# Reading a Binder Interface on Butyryl-CoA Dehydrogenase

The target is butyryl-CoA dehydrogenase from Bacillaceae, possibly a single domain of it.

Target sequence: MDFMNGGLVQMSLGIAIAARNEALRFAQTYRPNTLSRPIATTPEVQRKIADMEWQLIHAHHFLYAVADLWDRYPEKRTEMKEELAAVKLVATNTALEVVDGAMRIVGGQSLFADSPLGRYYRDVRAGLHNPPADDLTLAWLAKRALSDNKQ

Starting binder sequence: SKEKAAELERLLAAVKKAGQKVKAAQKAGDKKKTKEAIAELRKAHQAADKFVKDNPEVNISFQDMLMLVIVEIFLASQ

This is the structural model for those sequences.
């Protein structure tokens, strides 16, 4: 419960879901002059849709598992720093990949003022670039793993 | 205890306030103010981190602990 009320993590994934939904709506309704059917029927668009779907499934299960651990074991919360660092990495990077995928499905129309996708992209980028940078988080995780993995 | 919960909230607020000062100084491009704000953030974070380690029975929200981890990673890079 407390995990899902998180600001940055919740916002990033909520935006990703909204972007995925907009891309699905567009793909099922847009019929370019060169096709007699919606682009959702093409293998290339279906692959992009599948890429969004499995990344969202993966991110949701990881974040729920961390939330479950947090809720079940309050005494271990001070020992969950690595999991919390990973929560930020997963949520922000998955959101960027999904929004980018959504924009690739929609194409140039994603940049128009009446499309929400441009705003979604800026918002997930703001979340991703909220300090610390990913490289710093990765270095920090590696340093802690090397310190704990003594013989 | 209610006294320790209030102290945690004060320590967390100090971290959040110092973090906002770092963000503002970086946006302004003021390197001297950025270094001063980072030093303030480090002191606030050290106090909050020590309190959390010393008082595991005091409840801390997921969001506040996430914030402390994020700040720790940032400070380690400075």
């Amino acid at each position: 419960m407390d995990f899902m009320n998180g600001g940055l993590v919740q916002m990033s994934l909520g935006i990703a879901i909204a972007a995925r939904n907009e891309a699905l709506r567009f793909a099922q309704t847009y019929r370019p002059n060169t096709l007699s059917r919606p682009i959702a029927t093409t293998p290339e668009v279906q692959r992009k849709i599948a890429d969004m779907e499995w990344q969202l499934i993966h991110a949701h299960h990881f974040l729920y598992a961390v939330a479950d651990l947090w809720d079940r074991y309050p005494e271990k919360r001070t020992e969950m720093k690595e999991e919390l660092a990973a929560v930020k990495l997963v949520a922000t990077n998955t959101a960027l990949e999904v929004v980018d995928g959504a924009m690739r499905i929609v194409g140039g129309q994603s940049l128009f003022a009446d499309s929400p996708l441009g705003r979604y992209y800026r918002d997930v980028r703001a979340g991703l670039h909220n300090p610390p940078a990913d490289d710093l988080t990765l270095a920090w995780l590696a340093k802690r793993a090397l310190s704990d993995n003594k013989q | 205890s209610k006294e320790k919960a209030a102290e945690l909230e004060r320590l967390l607020a100090a971290v959040k306030k110092a973090g906002q000062k770092v963000k503002a100084a970086q946006k302004a491009g003021d390197k001297k103010k950025t270094k001063e704000a980072i030093a303030e953030l480090r002191k606030a974070h050290q106090a909050a981190d020590k309190f959390v380690k010393d008082n595991p029975e005091v409840n801390i929200s997921f969001q506040d602990m996430l914030m402390l981890v994020i700040v720790e990673i940032f400070l380690a890079s400075q």

Every structure and every binding effect below comes from computation, not from measurement, so read each one as a prediction.

## Helix 3 along Trp70, Leu84 and Trp140

Trial 1 makes one edit to the starting design, the first parent: Ile73 to Ser, in helix 3 of the binder. Predicted affinity falls sharply, and the parent stays. Ile73 packs against the target's Pro132, Leu136, Thr137 and Trp140. With Ser the model finds no reliable placement, so no new contacts can be read. A small, polar side chain probably fills this largely nonpolar site poorly.

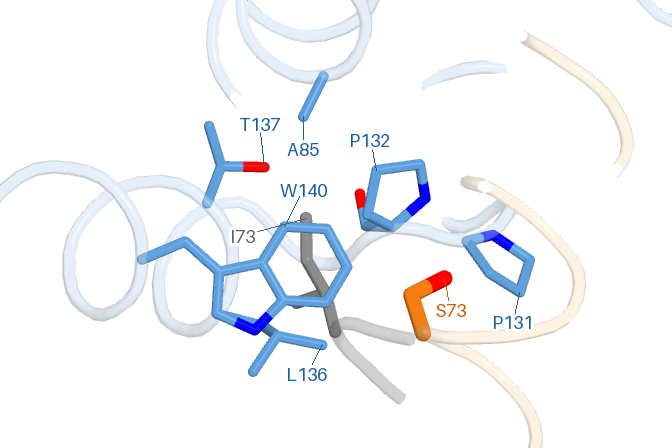
Ile73 to Ser, old side chain gray, new one orange, and target residues including Pro132, Leu136 and Trp140 in blue. Here and below, any dashes link polar atoms that lie close in one sampled model; the description keeps to bonds found in a majority of the models.

Trial 2 combines Lys23 to Asn in helix 1 with Phe62 to Met in helix 3. The pair is computed to be favorable, and both edits carry forward in a new parent. Phe62 sits on target residues Val66, Trp70, Leu84 and Val87; Met62 keeps Trp70 and Leu84 and adds Phe3 and Ala67. Residue 23 has no steady target contact before or after. Met's flexible, nonpolar side chain may suit this patch, but the trial does not separate the two edits.

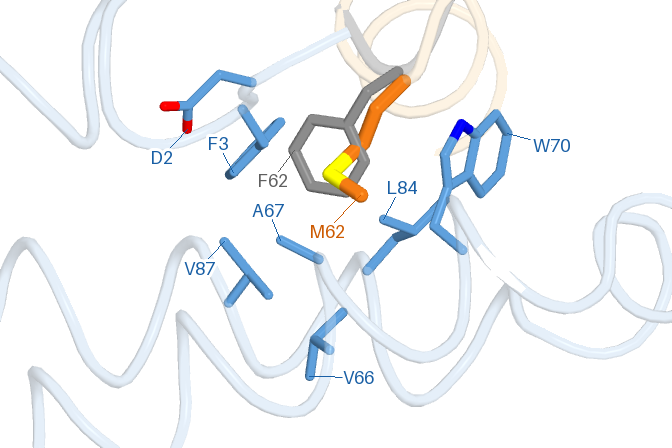
Phe62 to Met, with the target's Phe3, Ala67, Trp70 and Leu84 among the residues drawn.

Trial 3 changes Val52 to His in helix 2 and Ala76 to Phe in helix 3. Predicted affinity is about unchanged, so the parent stays. His52 now rests on the target's Thr78, which Val52 only grazes, and Phe76 gains packing on Ala139, Trp140 and Lys143. Elsewhere, the binder's Ile70 loses its packing on Lys88. The added contact brings no clear predicted gain, and the model does not show why.

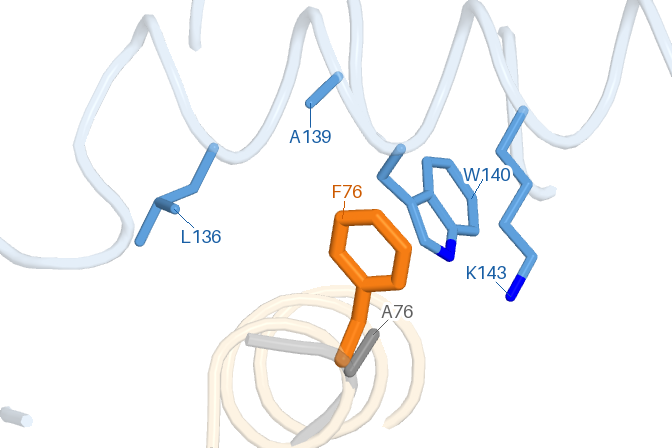
Ala76 to Phe, with the target's Ala139, Trp140 and Lys143 among the residues drawn.

Trial 4 brings four edits: Asp49 to Ser in helix 2, and Met62 to Arg, Leu66 to Met and Glu72 to Asn in helix 3. The variant is a much poorer predicted binder, and the parent stays. In the parent, Asp49 forms a salt bridge with the target's Lys81, and Glu72 with Lys81 and Arg144. Met62 and Leu66 both pack on Leu84. The variant's pose is too uncertain to show what replaces these contacts. Neither Ser nor Asn carries the charge a salt bridge needs, which likely contributes, though no single edit can be blamed.

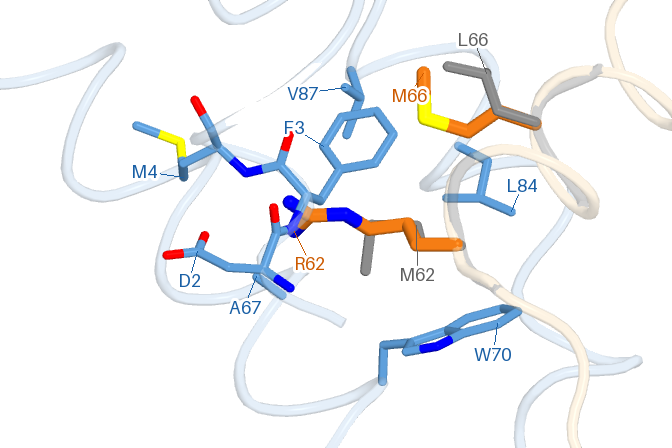
Met62 to Arg and Leu66 to Met, laid onto the earlier design's pose near the target's Phe3, Trp70 and Leu84.

Trial 5 makes four edits in helix 3: Met62 to Phe, Val69 to Ile, Ile73 to Met and Ala76 to Asp. Together they are predicted to bind far worse, leaving the parent in place. Val69 normally packs on the target's Lys81, Leu84 and Ala85, and Ile73 on the Pro132 to Trp140 surface, while Ala76 only brushes Trp140. No dependable pose emerges for the variant. Most of these swaps exchange one nonpolar side chain for another, so polarity alone cannot explain the drop, and the cause stays open.

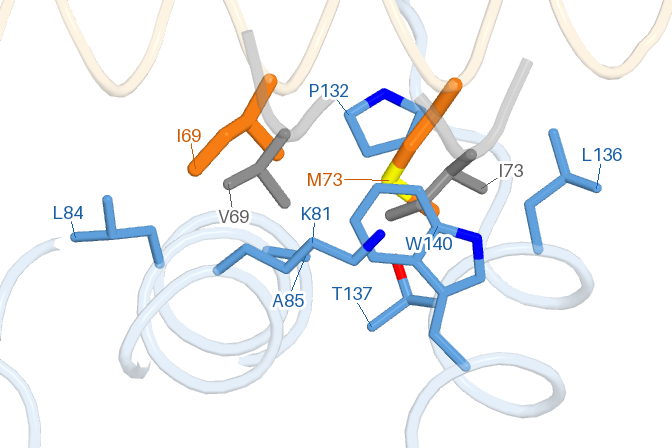
Ile73 to Met and Val69 to Ile, with the target's Lys81, Leu84, Pro132 and Trp140 among the residues drawn.

Trial 6 joins Ala47 to Lys in helix 2, Ser61 to Asp in the loop, and Met62 to Phe and Val69 to Gln in helix 3. Predicted affinity decreases by a wide margin, and the parent is kept. Phe62 still covers the target's Ala67, Trp70 and Leu84, trading Phe3 for Val66. Gln69 keeps Val69's contacts and adds Trp140. Lys47 has no steady contact, and Asp61, like Ser61, only skims Trp70. The binder's Asn59 loses its hydrogen bond to Arg77. Polar Gln beside Leu84 and Ala85 may be costly, but the contacts do not settle the matter.

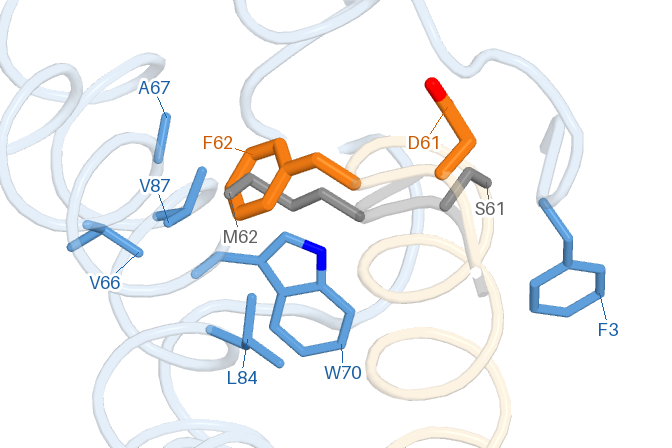
Met62 to Phe and Ser61 to Asp, with the target's Phe3, Val66, Trp70 and Leu84 among the residues drawn.

Trial 7 pairs Leu66 to Tyr with Ala76 to Ile, both in helix 3. The outcome is computed to be nearly level with the parent, which remains. Tyr66 still packs on the target's Leu84, and Ile76 touches Trp140 as lightly as Ala76 does. Glu72 gains a hydrogen bond to Trp140, while Val69 lets go of Leu84 and Ile70 of Lys88. The preserved packing at residue 66 is consistent with the small net effect.

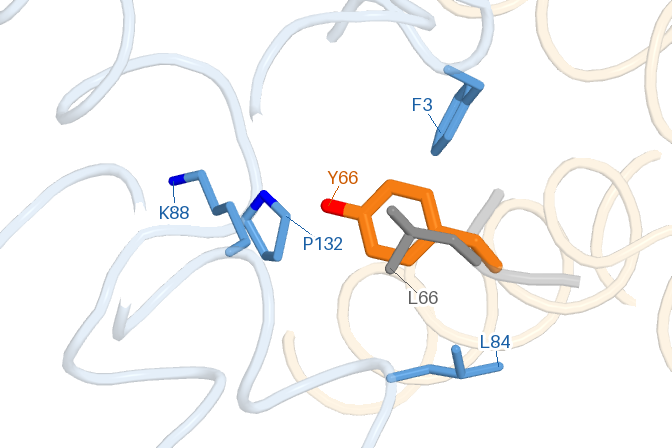
Leu66 to Tyr, with the target's Phe3, Leu84, Lys88 and Pro132 drawn.

## The loop at Trp70 and its helix 3 neighbors

Trial 8 changes Ile60 to Arg in the loop and Ile73 to Met in helix 3. The double variant is predicted to bind much worse, so neither edit is kept. Ile60 packs on the target's Trp70, and Ile73 on Pro132, Leu136, Thr137 and Trp140. The model gives no trustworthy view of either replacement. Putting a charge where Ile60 offers a nonpolar surface may hurt, but the trial cannot divide the loss between the two positions.

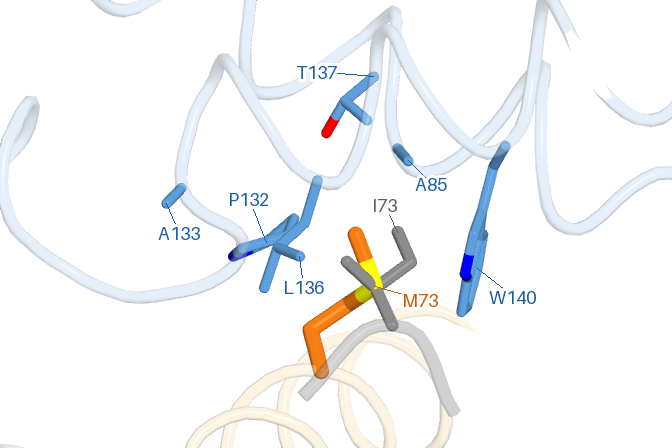
Ile73 to Met, with the target's Pro132, Leu136, Thr137 and Trp140 among the residues drawn.

Trial 9 sets Val52 to Phe in helix 2, Ile60 to Thr in the loop, and Met62 to Phe and Ile73 to Leu in helix 3. This combination is computed to be strongly unfavorable, and the parent stands. Phe52 gains packing on the target's Trp70, Arg77 and Thr78, but Thr60 merely grazes Trp70 and Arg77. Leu73 holds Pro132 and Trp140 yet loses Leu136 and Thr137, and Glu72 loses its salt bridge with Arg144. The lost contacts plausibly outweigh the new ones, with no edit singled out.

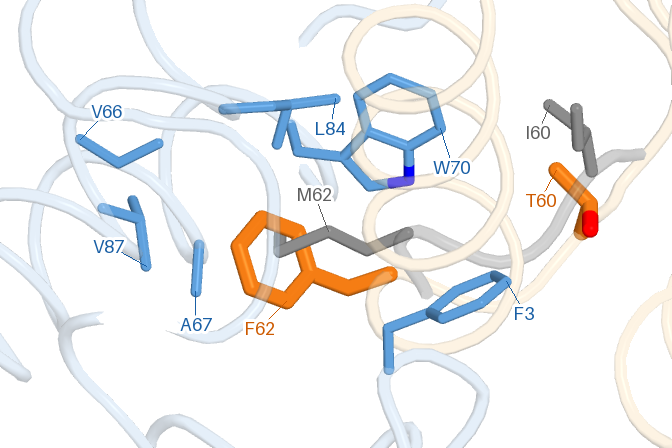
Met62 to Phe and Ile60 to Thr, with the target's Phe3, Val66, Trp70 and Leu84 among the residues drawn.

Trial 10 takes Val52 to Leu in helix 2, and Met62 to Val, Val69 to Gln and Ile73 to Met in helix 3. Predicted affinity drops steeply, and the parent is unchanged. The edits at 62, 69 and 73 alter side chains that pack on the target from Phe3 through Leu84 to Trp140. Residue 52 lies at the edge, by Thr78. Without a firm pose, the contacts cannot show which change matters most.

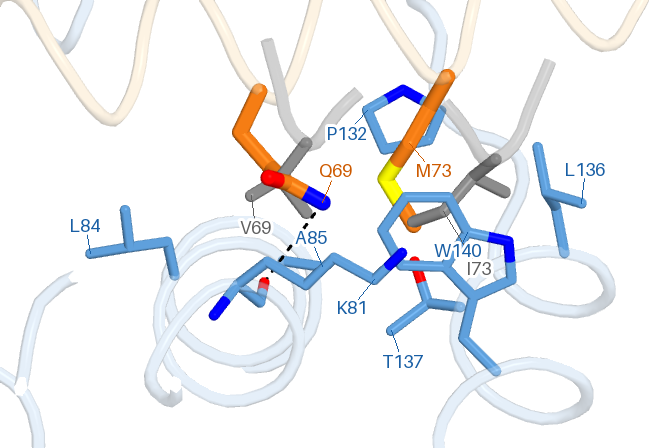
Ile73 to Met and Val69 to Gln, with the target's Lys81, Leu84, Pro132 and Trp140 among the residues drawn.

## The Lys88 edge and helix 1

Trial 11 makes a single edit, Ile70 to Asp in helix 3. It is a better predicted binder and becomes the new parent. Ile70 packs on the target's Lys88 and Pro132; Asp70 keeps Pro132 and forms a salt bridge with Lys88. Opposite charges offer a likely reason for the gain, which here belongs to this one edit.

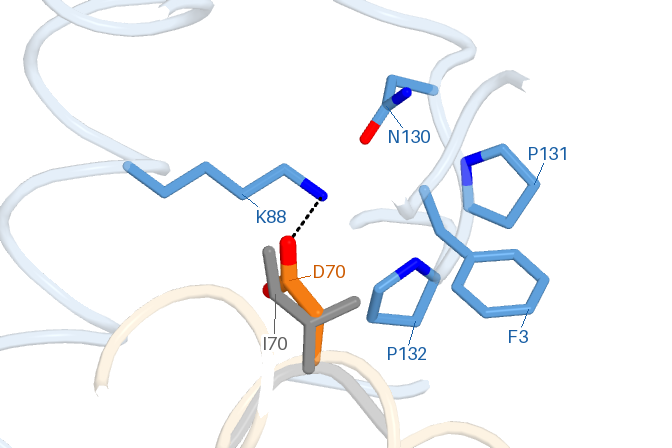
Ile70 to Asp, with the target's Lys88 and Pro132 among the residues drawn.

Trial 12 also makes one edit, His45 to Phe in helix 2. Predicted affinity barely moves, and Asp70's design remains the parent. Neither His45 nor Phe45 has a steady target contact, which fits the small effect. Some packing does slip elsewhere: the binder's Asn23 from Met1, and Leu41 and Val71 from Phe3.

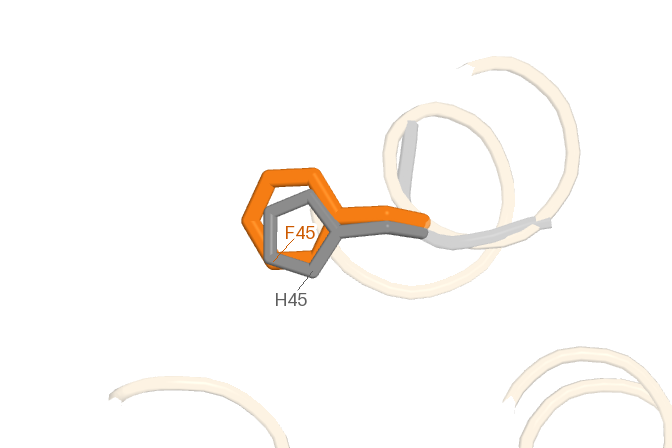
His45 to Phe, with no target residue close enough to be drawn.

Trial 13 combines Val22 to Trp in helix 1 with Leu66 to Phe, Asp70 to Met and Ser77 to Ala in helix 3. The set is predicted to bind better, and all four edits pass into the new parent. Trp22 gains packing on the target's Phe3 and Pro131, where Val22 has no steady contact. Phe66 keeps Leu84 and adds Val9 and Lys88. Met70 gives up the salt bridge but still packs on Lys88 and Pro132, and Ala77 stays on Leu136. The larger aromatic surfaces may compensate for the lost charge pair, though the edits are not tested apart.

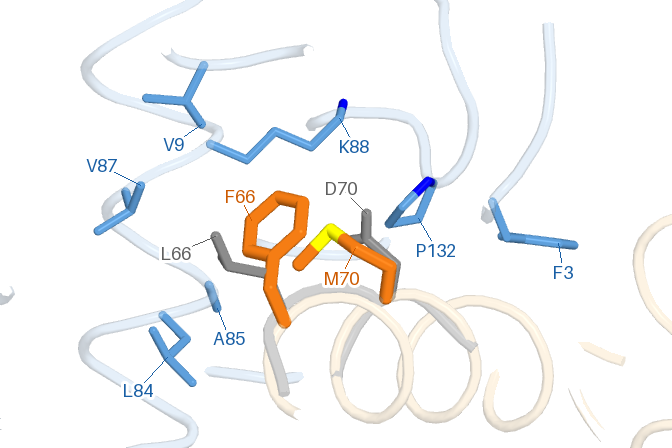
Asp70 to Met and Leu66 to Phe, with the target's Val9, Leu84, Lys88 and Pro132 among the residues drawn.

Trial 14 changes Asn23 to Thr in helix 1 and Met62 to Ser in helix 3. Predicted affinity falls heavily, and the parent holds. Its Asn23 hydrogen-bonds to the target's Asp2 and packs on it, while Met62 covers Ala67, Trp70 and Leu84. The variant's interface cannot be read with confidence. Ser is smaller and more polar than Met, a probable handicap on this patch, but the Asn23 edit may matter too.

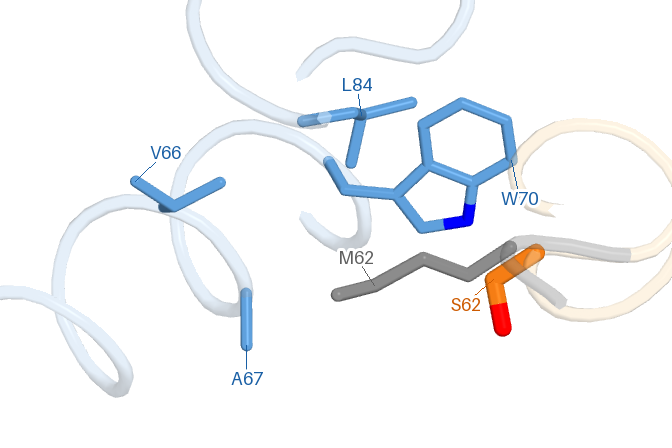
Met62 to Ser, with the target's Val66, Ala67, Trp70 and Leu84 drawn.

Trial 15 places Lys27 to Arg in helix 1 alongside Val69 to Gln, Met70 to Asp and Phe74 to Ala in helix 3. The result is a far poorer predicted binder, so the parent is retained. Asp70 restores the salt bridge with the target's Lys88, but Gln69 loses Leu84 and Ala85, and Ala74 loses Phe3. Trp22 also leaves Pro131. Residue 27 has no steady contact either way. Reduced nonpolar packing is a reasonable explanation, shared among the edits.

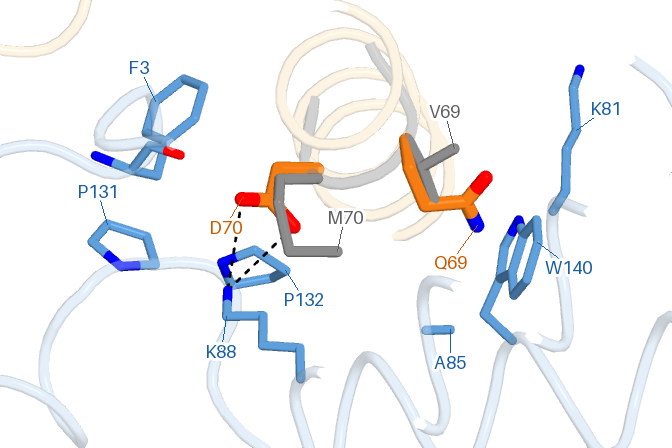
Met70 to Asp and Val69 to Gln, with the target's Lys81, Ala85, Lys88 and Trp140 among the residues drawn.

## Helix 3 from Gly6 to Leu136

Trial 16 edits Gln63 to Glu in helix 3. The change is computed to be close to neutral, and the parent stays. Both side chains pack on the target's Gly6. They are similar in size, and the added negative charge makes no clear predicted difference here.

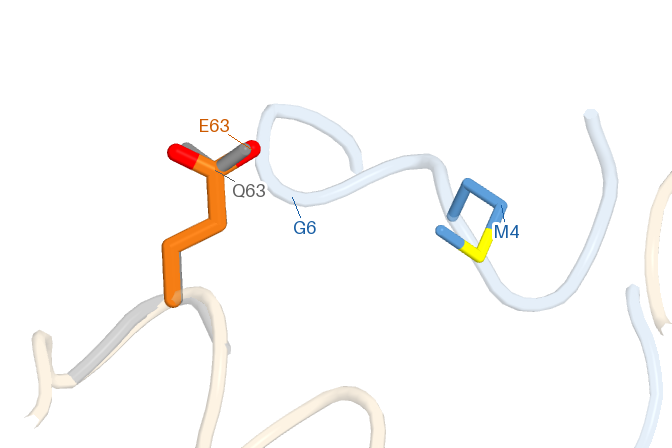
Gln63 to Glu, with the target's Met4 and Gly6 drawn.

Trial 17 pairs Val52 to Ile in helix 2 with Ile73 to Leu in helix 3. The pair is predicted to bind much worse, and the parent is kept. Ile52 touches the target's Thr78 as faintly as Val52 does. Leu73 retains Pro132, Leu136 and Trp140 but loses Thr137, while Glu72 loses its salt bridge with Arg144. That lost charge pairing may contribute; the modest shift in packing does not fully explain so large a drop.

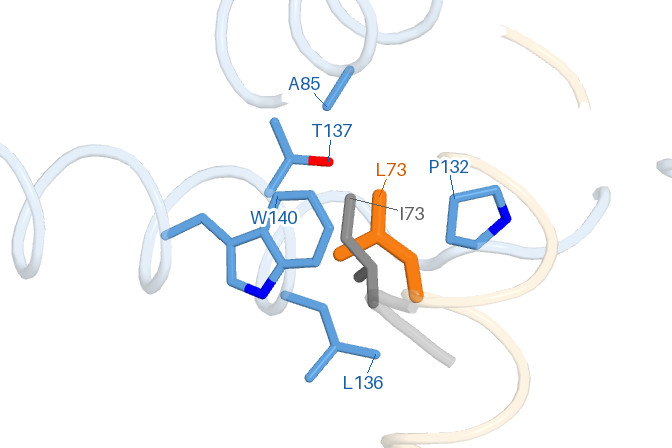
Ile73 to Leu, with the target's Pro132, Leu136, Thr137 and Trp140 among the residues drawn.

Trial 18 brings together Val15 to Lys in helix 1, Asp49 to Glu in helix 2, and Met65 to Val and Ala76 to Gly in helix 3. Predicted affinity plunges, and the parent survives. Met65 packs on the target's Trp70 and Leu84, and Asp49 pairs with Lys81; Val15 has no steady contact. The variant yields no settled pose. Val is smaller than Met and may cover less of the surface, but Glu keeps Asp49's charge, and the source of the loss is unresolved.

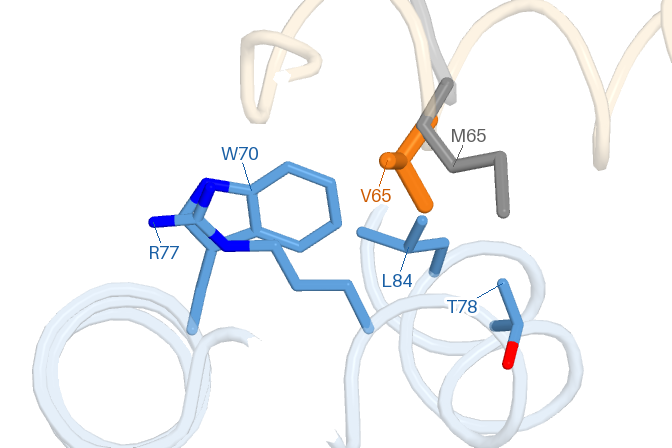
Met65 to Val, laid onto the earlier design's pose near the target's Trp70, Arg77, Thr78 and Leu84.

Trial 19 changes Ile60 to Leu in the loop and Met65 to Asp in helix 3. The double edit is computed to be highly unfavorable, and the parent remains. Both original side chains pack on the target's Trp70, and Met65 also reaches Leu84. No clear replacement contacts can be seen. A charged Asp is likely a poor match for this nonpolar patch, though Leu60 is tested only alongside it.

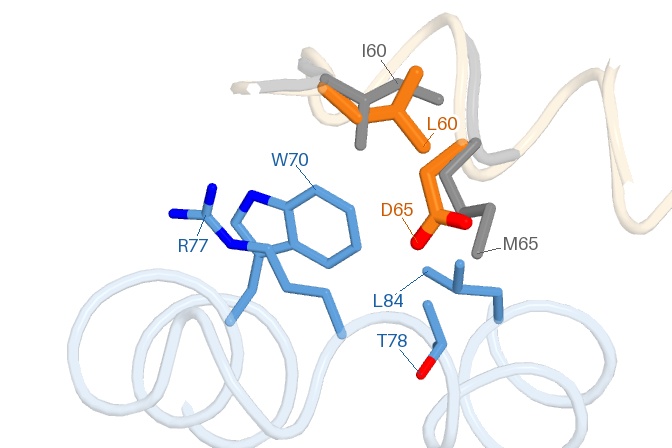
Met65 to Asp and Ile60 to Leu, laid onto the earlier design's pose near the target's Trp70 and Leu84.

The overall best is the parent established in trial 13, predicted to bind far better than the starting design. It carries Trp22, Asn23, Met62, Phe66, Met70 and Ala77.

Final binder sequence: SKEKAAELERLLAAVKKAGQKWNAAQKAGDKKKTKEAIAELRKAHQAADKFVKDNPEVNISMQDMFMLVMVEIFLAAQ

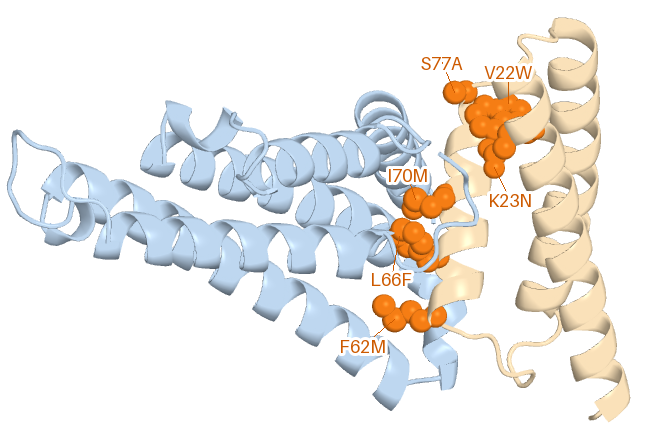
The whole final complex, target pale blue and binder pale orange, with side chains that differ from the start as orange spheres.

## What this target wants from a binder

The predictions favor a nonpolar helix 3 across the target's Trp70, Leu84 and Trp140. Ile73 is the clearest anchor: Ser alone is computed to be far worse, and Met and Leu appear only in combinations that fare equally badly. Met62, Met65, Val69 and the loop's Ile60 also look best left alone, although their replacements are never tested singly. Polar or charged side chains at these positions are a predicted risk, and even nonpolar swaps are not reliably safe.

Position 66 accepts an aromatic: Tyr appears in a near-neutral pair, and Phe in a favorable set. Position 70 can work in two ways, with Asp pairing with the target's Lys88 or Met packing beside it. Asp is favorable alone in one parent, while Met's own contribution is not isolated.

Acidic side chains at 49 and 72 suit the target's Lys81 and Arg144, and the models favor keeping both. In helix 1, Trp22 reaches Phe3 and Pro131, and Asn23 can hydrogen-bond to Asp2; both arrive in favorable combinations, so their separate value is uncertain.

Positions 45 and 63 tolerate the single edits tried, making them candidates for changes made for other reasons. Extra contact at the rim, as with Phe76 beside Trp140, is no assurance of a predicted gain. The modelled results favor protecting the nonpolar core and its charge pairs first, then adding surface around them.